Nanobody substitutions against a bacterial glutaredoxin domain-containing protein

The starting design was a 114-residue nanobody (VHH), modeled against a bacterial glutaredoxin domain-containing protein, possibly just one domain of it. All structures here were computed, so every effect on binding is a prediction and none a measurement.

Target sequence: MIKLKIYGSKNCKVCEKIKKSLENLKRKDVEYKEIENLSKEDLKELKEILKEKKEAELPLVVEGDQVCELITSEDVILAKCGNKIRVIYEKDYNEAIEVLRFFLK

Starting binder sequence: QVQLVESGGGLVQAEGSLRLSCLVSGDVEDVYSIGWYRQAPGKQREFVARIYLGVLKGYADSVRGRFTISKDNSKKTLYLQMGSLQPEDTAVYYCRLEAKRVYWGQGTQVTVSS

The two are predicted to dock like this:
């Protein structure tokens, strides 16, 4: 199973929201890494992911070698990784469904 | 000897724009990040924007959408394009480079009048 990796920063509200959500849900399929505290292995992997990118922004969401699009609203955080959509956080199921309908295709 | 020299500060009216520059002189190996911090009178120095690993940009929430960080490697210069400026953006802006050591510039004053 390929884990979803999320790189965040301590000075980022969206990043903190994601971090808290993952801690509360105890998700094993999603890892959260702070850019300020990366291990040598994580840093090497991140450099490889970014080597052909002209620019990117934090929070950065990755599945394998693929950078995912982060989609946020007040009550929902999703990641679109190619054609797949992963739910990172949802407070409101109906809003999550509406966001998914918008990004299906 | 590594030096960071900021420029581009000044006085601007609210809703105005400024572009700050930070010239990196000297050779620095293995730059982890380079970015901007600011300090308003009577307040602690705070993070504004940073580029990690040459491409990965991070912004403080208070400036996201209004400020853009960028760099030109050929000119060894870091930029901060500041738009929609508000009086609360008034501060001394500092360039910071993190490699094996941390380097700071002397700062440039930005004053936003209402």
């Amino acid at each position: 199973m390929i884990k979803l990796k999320i790189y965040g920063s301590k000075n980022c509200k969206v990043c903190e929201k994601i971090k808290k959500s993952l801690e509360n849900l105890k998700r094993k399929d999603v890892e959260y890494k702070e850019i300020e505290n990366l291990s040598k292995e994580d840093l090497k992997e991140l450099k490889e992911i970014l080597k052909e990118k002209k620019e990117a922004e934090l929070p950065l969401v990755v599945e394998g070698d693929q950078v995912c699009e982060l989609i946020t609203s007040e009550d929902v955080i999703l990641a679109k990784c190619g054609n797949k959509i992963r739910v990172i956080y949802e407070k409101d199921y109906n809003e999550a469904i509406e966001v998914l309908r918008f990004f299906l295709k | 000897q590594v030096q960071l020299v900021e420029s581009g500060g000044g006085l601007v009216q609210a809703e105005g724009s400024l572009r700050l520059s930070c010239l990196v002189s000297g050779d620095v190996e293995d730059v982890y990040s380079i970015g901007w911090y600011r300090q308003a009178p009577g307040k602690q120095r705070e993070f504004v924007a940073r580029i990690y690993l040459g491409v990965l940009k991070g912004y403080a929430d208070s400036v996201r959408g209004r400020f853009t960080i960028s760099k030109d490697n050929s000119k060894k210069t870091l930029y901060l394009q500041m738009g929609s400026l508000q009086p609360e953006d008034t501060a001394v802006y500092y360039c910071r480079l993190e490699a094996k050591r941390v380097y700071w510039g002397q700062g440039t004053q930005v004053t936003v009048s209402s």

Residues are numbered sequentially along each chain, not by an antibody scheme. The binder sat on the target mainly through CDR2. Binder V55 and K57 made backbone hydrogen bonds to the target loop at A56 and L58, and K57 also formed a salt bridge with target E55. Binder L53 lay along target helix residues L43, L46, K47 and L50, while binder L56 nestled among target L50, A56, E57, L58 and L60.

Nearby, binder Y52 touched target I35 and L58, and Y32 of CDR1 met target L43 and hydrogen-bonded to the backbone of I35. From the framework, F47 and D61 reached target N11 and K13, respectively. Each round was built on, and compared with, the best design so far, called the incumbent.

Round 1. The L to F substitution at position 53, in CDR2, was predicted to be neutral with respect to affinity. The ring kept target L43, L46 and K47 but traded L50 for I35, and binder Y59 picked up target E57. The exchange of hydrophobic contacts apparently came out even, and the starting design remained the incumbent.

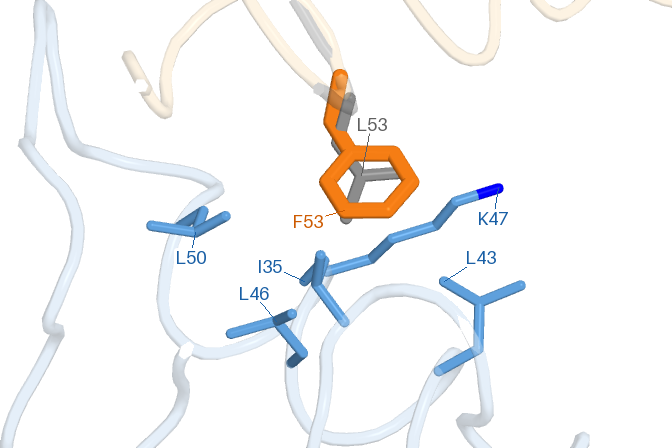
L to F at binder position 53 with target I35, L43, L46, K47 and L50; in the close-ups, the old side chain is gray, the new one orange and target residues blue. Here and below, any dashes link polar atoms that lie close in one sampled model; the description keeps to bonds found in a majority of the models.

Round 2. The modeled complex suggested that E to G at position 98, in CDR3, loosened binding greatly. No reliable docking emerged. Binder E98 had made no steady contact with the target, so the contacts did not explain the loss, though glycine may have made the loop too flexible. E98 was kept.

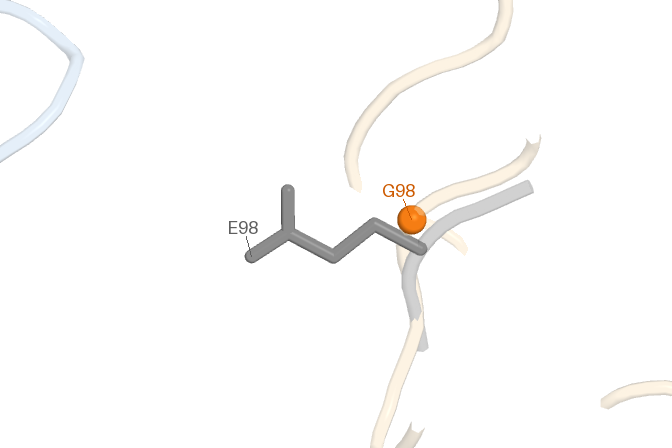
E to G at binder position 98, with no target residue near enough to draw.

Round 3. My read on V to Y at position 55, in CDR2, was a probable large loss in predicted affinity. Valine had rested against target L50 and K54 while its backbone bonded to A56, whereas the tyrosine variant could not be placed with confidence. A bulky ring may not have fitted so close to the paired backbones. V55 stayed.

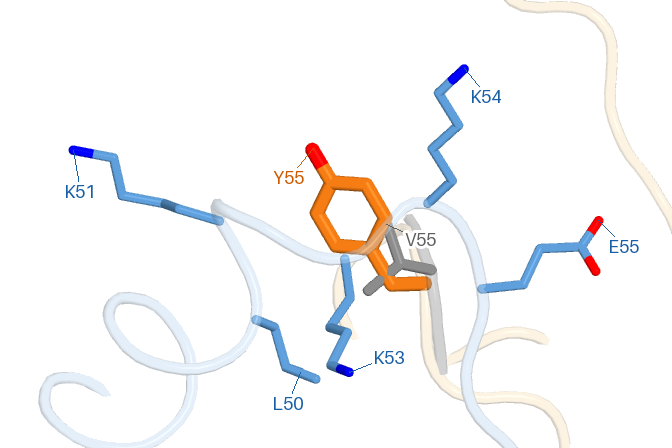
V to Y at binder position 55, with target L50, K51, K53, K54 and E55.

Round 4. The computed verdict on Y to R at position 32 with Y to K at position 52 was sharply reduced binding. The tyrosines, in CDR1 and CDR2, had together covered target I35, L43 and L58, and their replacement left no dependable model of the complex. Positive charges plausibly suited this greasy surface poorly, although neither substitution could be blamed alone. Both were dropped.

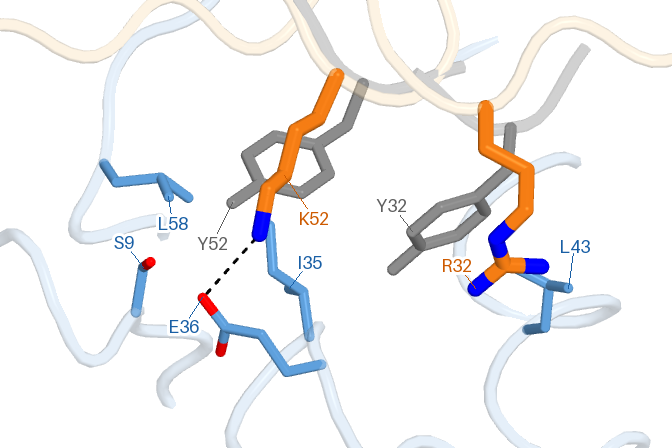
Y to R at binder position 32 and Y to K at 52, with target S9, I35, E36, L43 and L58.

Round 5. The binder with L to S at position 56, in CDR2, was a far weaker predicted hit than the incumbent. It found no convincing position on the target. Leucine had filled the space bounded by target L50, L58 and L60, which a small, polar serine would presumably leave open. L56 was retained.

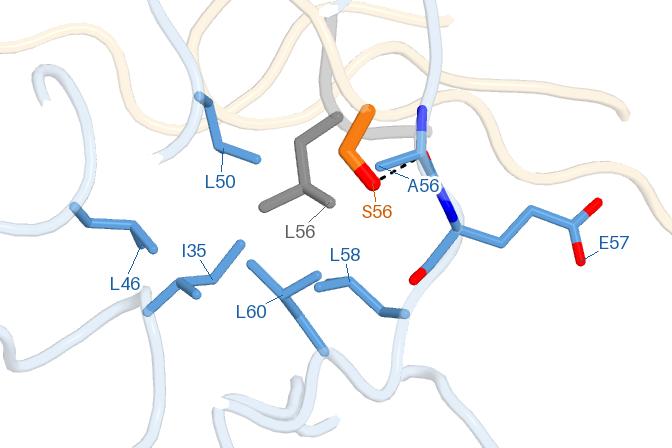
L to S at binder position 56, with target I35, L46, L50, A56, E57, L58 and L60.

Round 6. The G to D substitution at position 58, in CDR2, enhanced predicted affinity. Glycine had only grazed target L58, while aspartate settled against it and hydrogen-bonded to target S9. Binder V55 also gained target K53 and E55. The new side chain seemed to supply a polar anchor where there had been none, and this design became the incumbent.

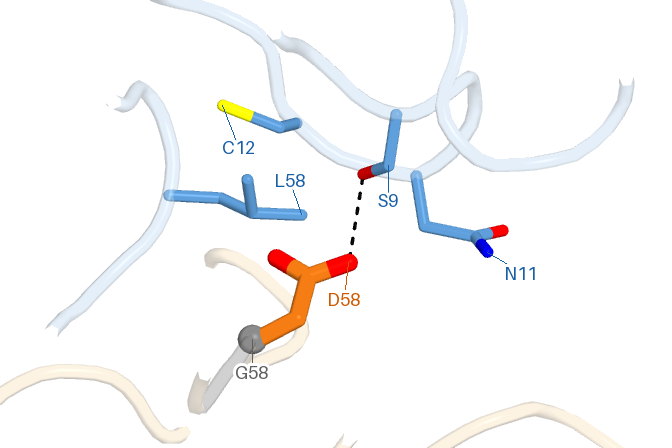
G to D at binder position 58, with target S9, N11, C12 and L58.

Round 7. In the model, Y to L at position 32 with Y to F at position 52 tightened binding. Binder L32 kept target L43 but gave up the hydrogen bond to I35. Binder F52 kept target I35 and exchanged L58 for L38 and L43. Binder R50 gained target I35 and a salt bridge with E36, although binder D58 now lay near that same negative charge. Less polar side chains may have suited the hydrophobic patch, but the credit could not be divided. Both were carried forward.

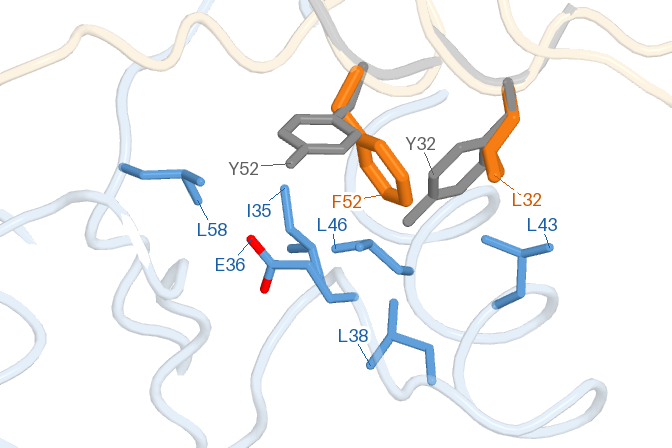
Y to L at binder position 32 and Y to F at 52, with target I35, E36, L38, L43, L46 and L58.

Round 8. I read G to D at position 54, in CDR2, as probably making no real difference to predicted affinity. Like glycine, aspartate only brushed target K54, and no salt bridge formed despite their opposite charges. The incumbent stood.

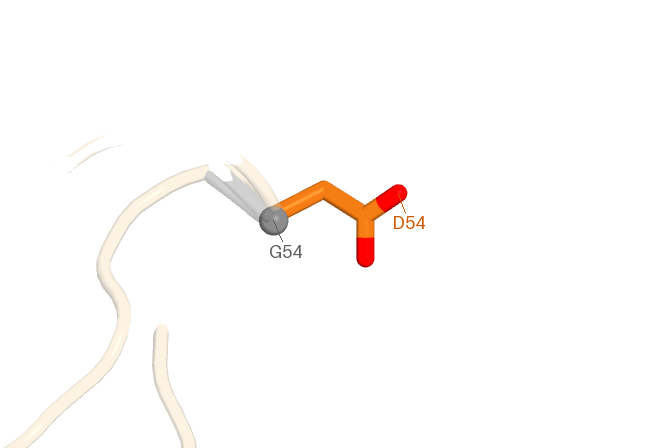
G to D at binder position 54, with no target residue within drawing range.

Round 9. The modeled verdict on L to F at position 53, now in the updated incumbent, was greatly reduced binding. The ring again lost target L50, this time without gaining I35. Binder L32, R50 and F52 also lost target L43, I35 and L38, respectively. The rearranged neighbors apparently could not accommodate a ring that had been tolerated in round 1. L53 stayed.

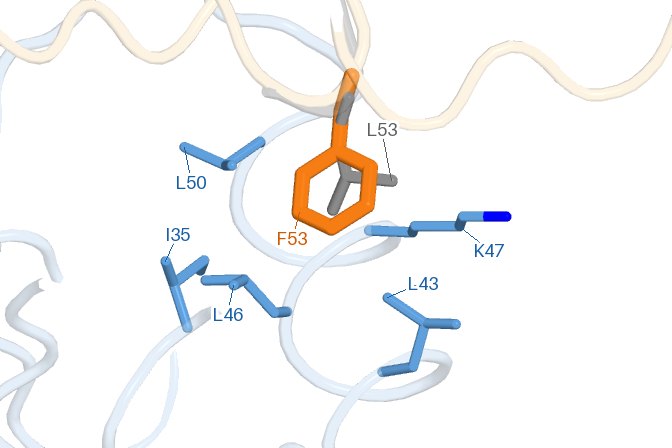
L to F at binder position 53, with target I35, L43, L46, K47 and L50.

Round 10. The binder carrying F to N at position 52 was predicted to be a much weaker hit. Asparagine held target I35 but not L38 or L43, and binder L32, R50 and L53 also shed hydrophobic contacts. A small amide probably could neither cover this surface nor support its neighbors as the ring had. F52 was kept.

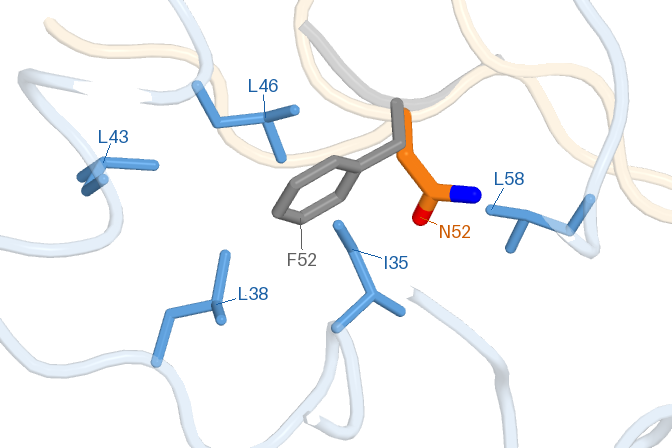
F to N at binder position 52, with target I35, L38, L43, L46 and L58.

Round 11. E to F at position 29 together with K to P at position 57 reduced predicted affinity. Position 29, in CDR1, made no lasting target contact in either form. Proline lost the salt bridge to target E55 and the backbone bonds to A56 and L58, while binder L53, V55 and L56 lost some packing. Proline has no backbone NH to donate, making it the likelier cause, though it was not tested alone. Neither was adopted.

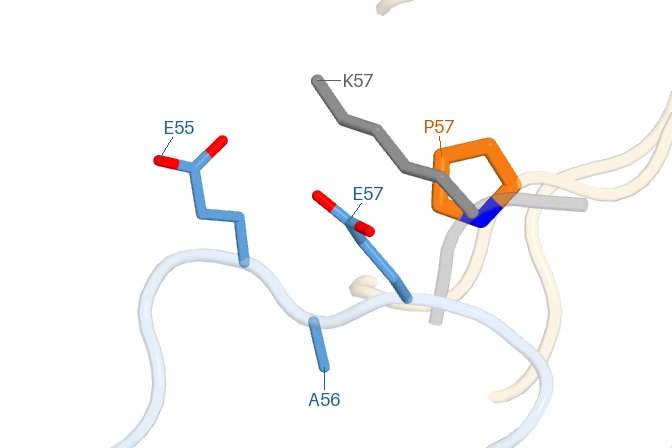
K to P at binder position 57, with target E55, A56 and E57.

Round 12. The modeled complex indicated that L to T at position 56 with D to N at position 58 loosened binding considerably. Threonine lost target L46, L50 and L60, and asparagine bonded to the backbone of target N11 instead of to S9. Binder V55 and D61 also lost contacts, and new links from binder R50 to target S9 and binder R64 to target E57 did not compensate. Underfilling at 56 would agree with round 5, but either substitution could have contributed. The pair was discarded.

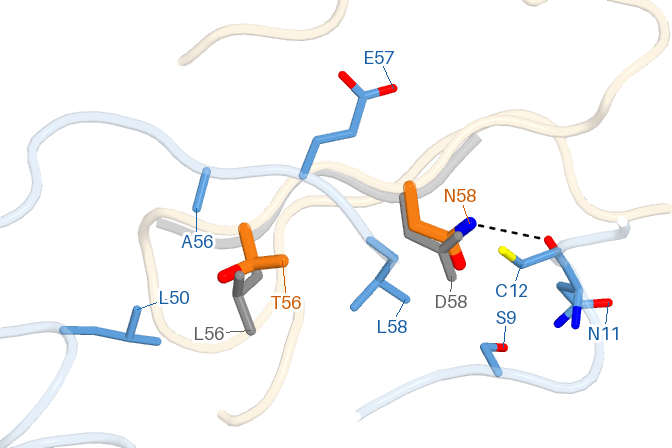
L to T at binder position 56 and D to N at 58, with target S9, N11, C12, L50, A56, E57 and L58.

Round 13. My reading of L to I at position 53 with K to N at position 57 was probably no real change in computed affinity. Isoleucine kept only target L46 and K47. Asparagine lost the salt bridge to target E55 but preserved the backbone bonds to A56 and L58. Set beside round 11, this suggested that the backbone at 57 mattered more than the charge. The incumbent was unchanged.

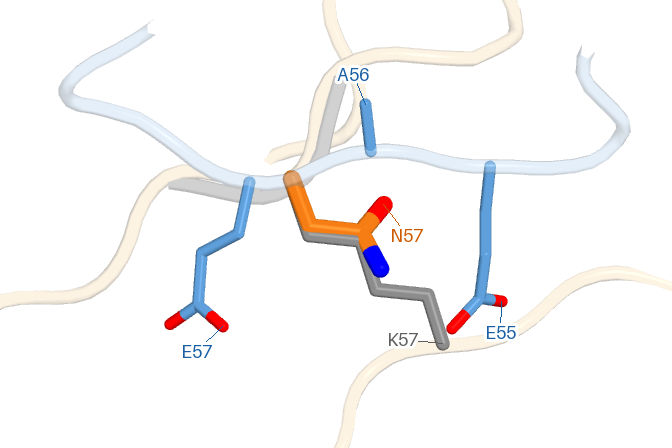
K to N at binder position 57, with target E55, A56 and E57.

Round 14. For F to L at position 52 with Y to W at position 59, both in CDR2, the predicted verdict was much reduced binding. Leucine retained only target I35, and binder R50 and L53 lost target I35 and L50, respectively. Tryptophan leaned on target E57, which tyrosine had scarcely reached. The resemblance to round 10 hinted that 52 needed a ring as well as hydrophobicity, though W59 may have shared the blame. Neither was kept.

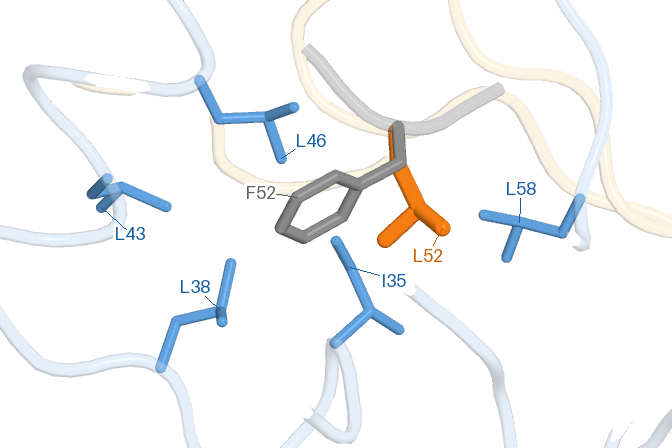
F to L at binder position 52, with target I35, L38, L43, L46 and L58.

Round 15. With F to E at position 52 and Y to H at position 59, the binder was a far weaker modeled hit. No trustworthy complex was obtained. Placing a carboxylate where the ring had met target I35, L38 and L43 would be expected to be costly, but the effect of histidine at the marginal position 59 could not be separated out. The incumbent held.

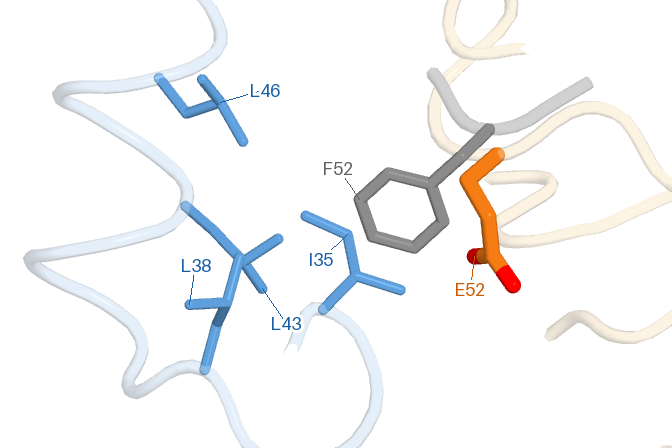
F to E at binder position 52, with target I35, L38, L43 and L46.

Round 16. R to N at position 50 with G to D at position 54, both in CDR2, enhanced predicted affinity. Binder N50 gave up arginine's contact with target I35 and its salt bridge to E36, while D54 still only skimmed target K54. Binder F52 shifted from target L38 and L43 to S9 and E36, binder L32 left L43, and framework Y37 hydrogen-bonded to target N11. Because D54 alone had been neutral in round 8, removing the long arginine probably allowed this reseating, though the two may have cooperated. Both were carried forward.

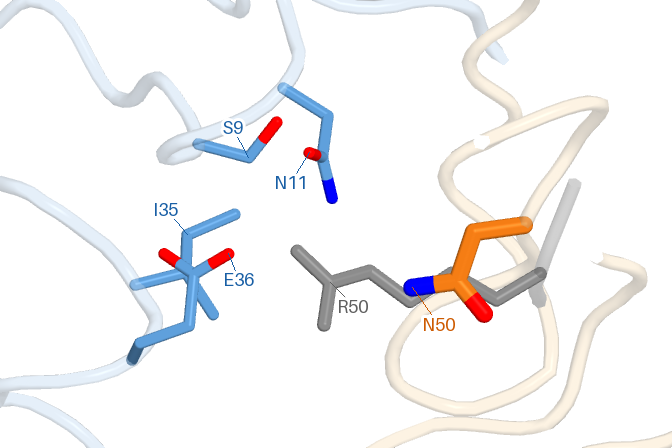
R to N at binder position 50, with target S9, N11, I35 and E36.

The round 16 design was the best overall, with a confidently modeled interface and far better predicted binding than the start. It carried Y to L at 32, R to N at 50, Y to F at 52, G to D at 54 and G to D at 58.

Final binder sequence: QVQLVESGGGLVQAEGSLRLSCLVSGDVEDVLSIGWYRQAPGKQREFVANIFLDVLKDYADSVRGRFTISKDNSKKTLYLQMGSLQPEDTAVYYCRLEAKRVYWGQGTQVTVSS

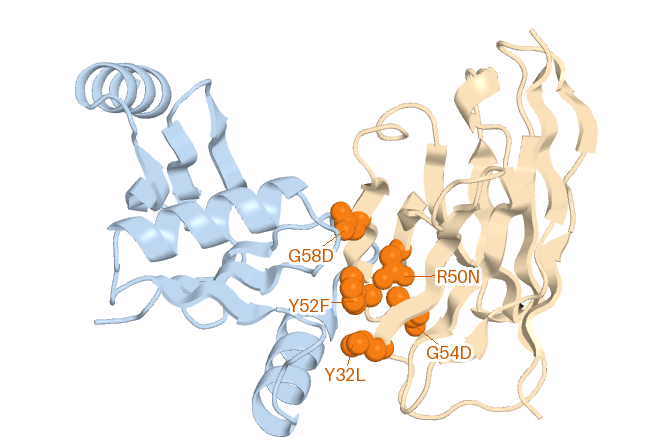
The whole final complex, with the target pale blue, the binder pale orange and side chains that differ from the start as orange spheres.

For this target, the predictions favored a CDR2 that paired its backbone with target A56 and L58, with a compact valine at binder position 55 and a residue able to donate a backbone hydrogen bond at 57. They favored leucine at 56 against target L50, L58 and L60, an aliphatic side chain at 53 along the helix, and phenylalanine at 52 over target I35. At the polar edge, they favored aspartate at 58 bonded to target S9 and, alongside D54, the shorter asparagine at 50. Framework Y37 and F47 met target N11, and R64 paired with target E57.

The predictions argued against small polar residues at 52 or 56, tyrosine at 55, glycine at 98 and, once its neighbors had changed, phenylalanine at 53. Charge at 52 and proline at 57 also looked unfavorable, though they were seen only in paired substitutions. Salt bridges to target E36 and E55 appeared more dispensable than hydrophobic fit and backbone pairing.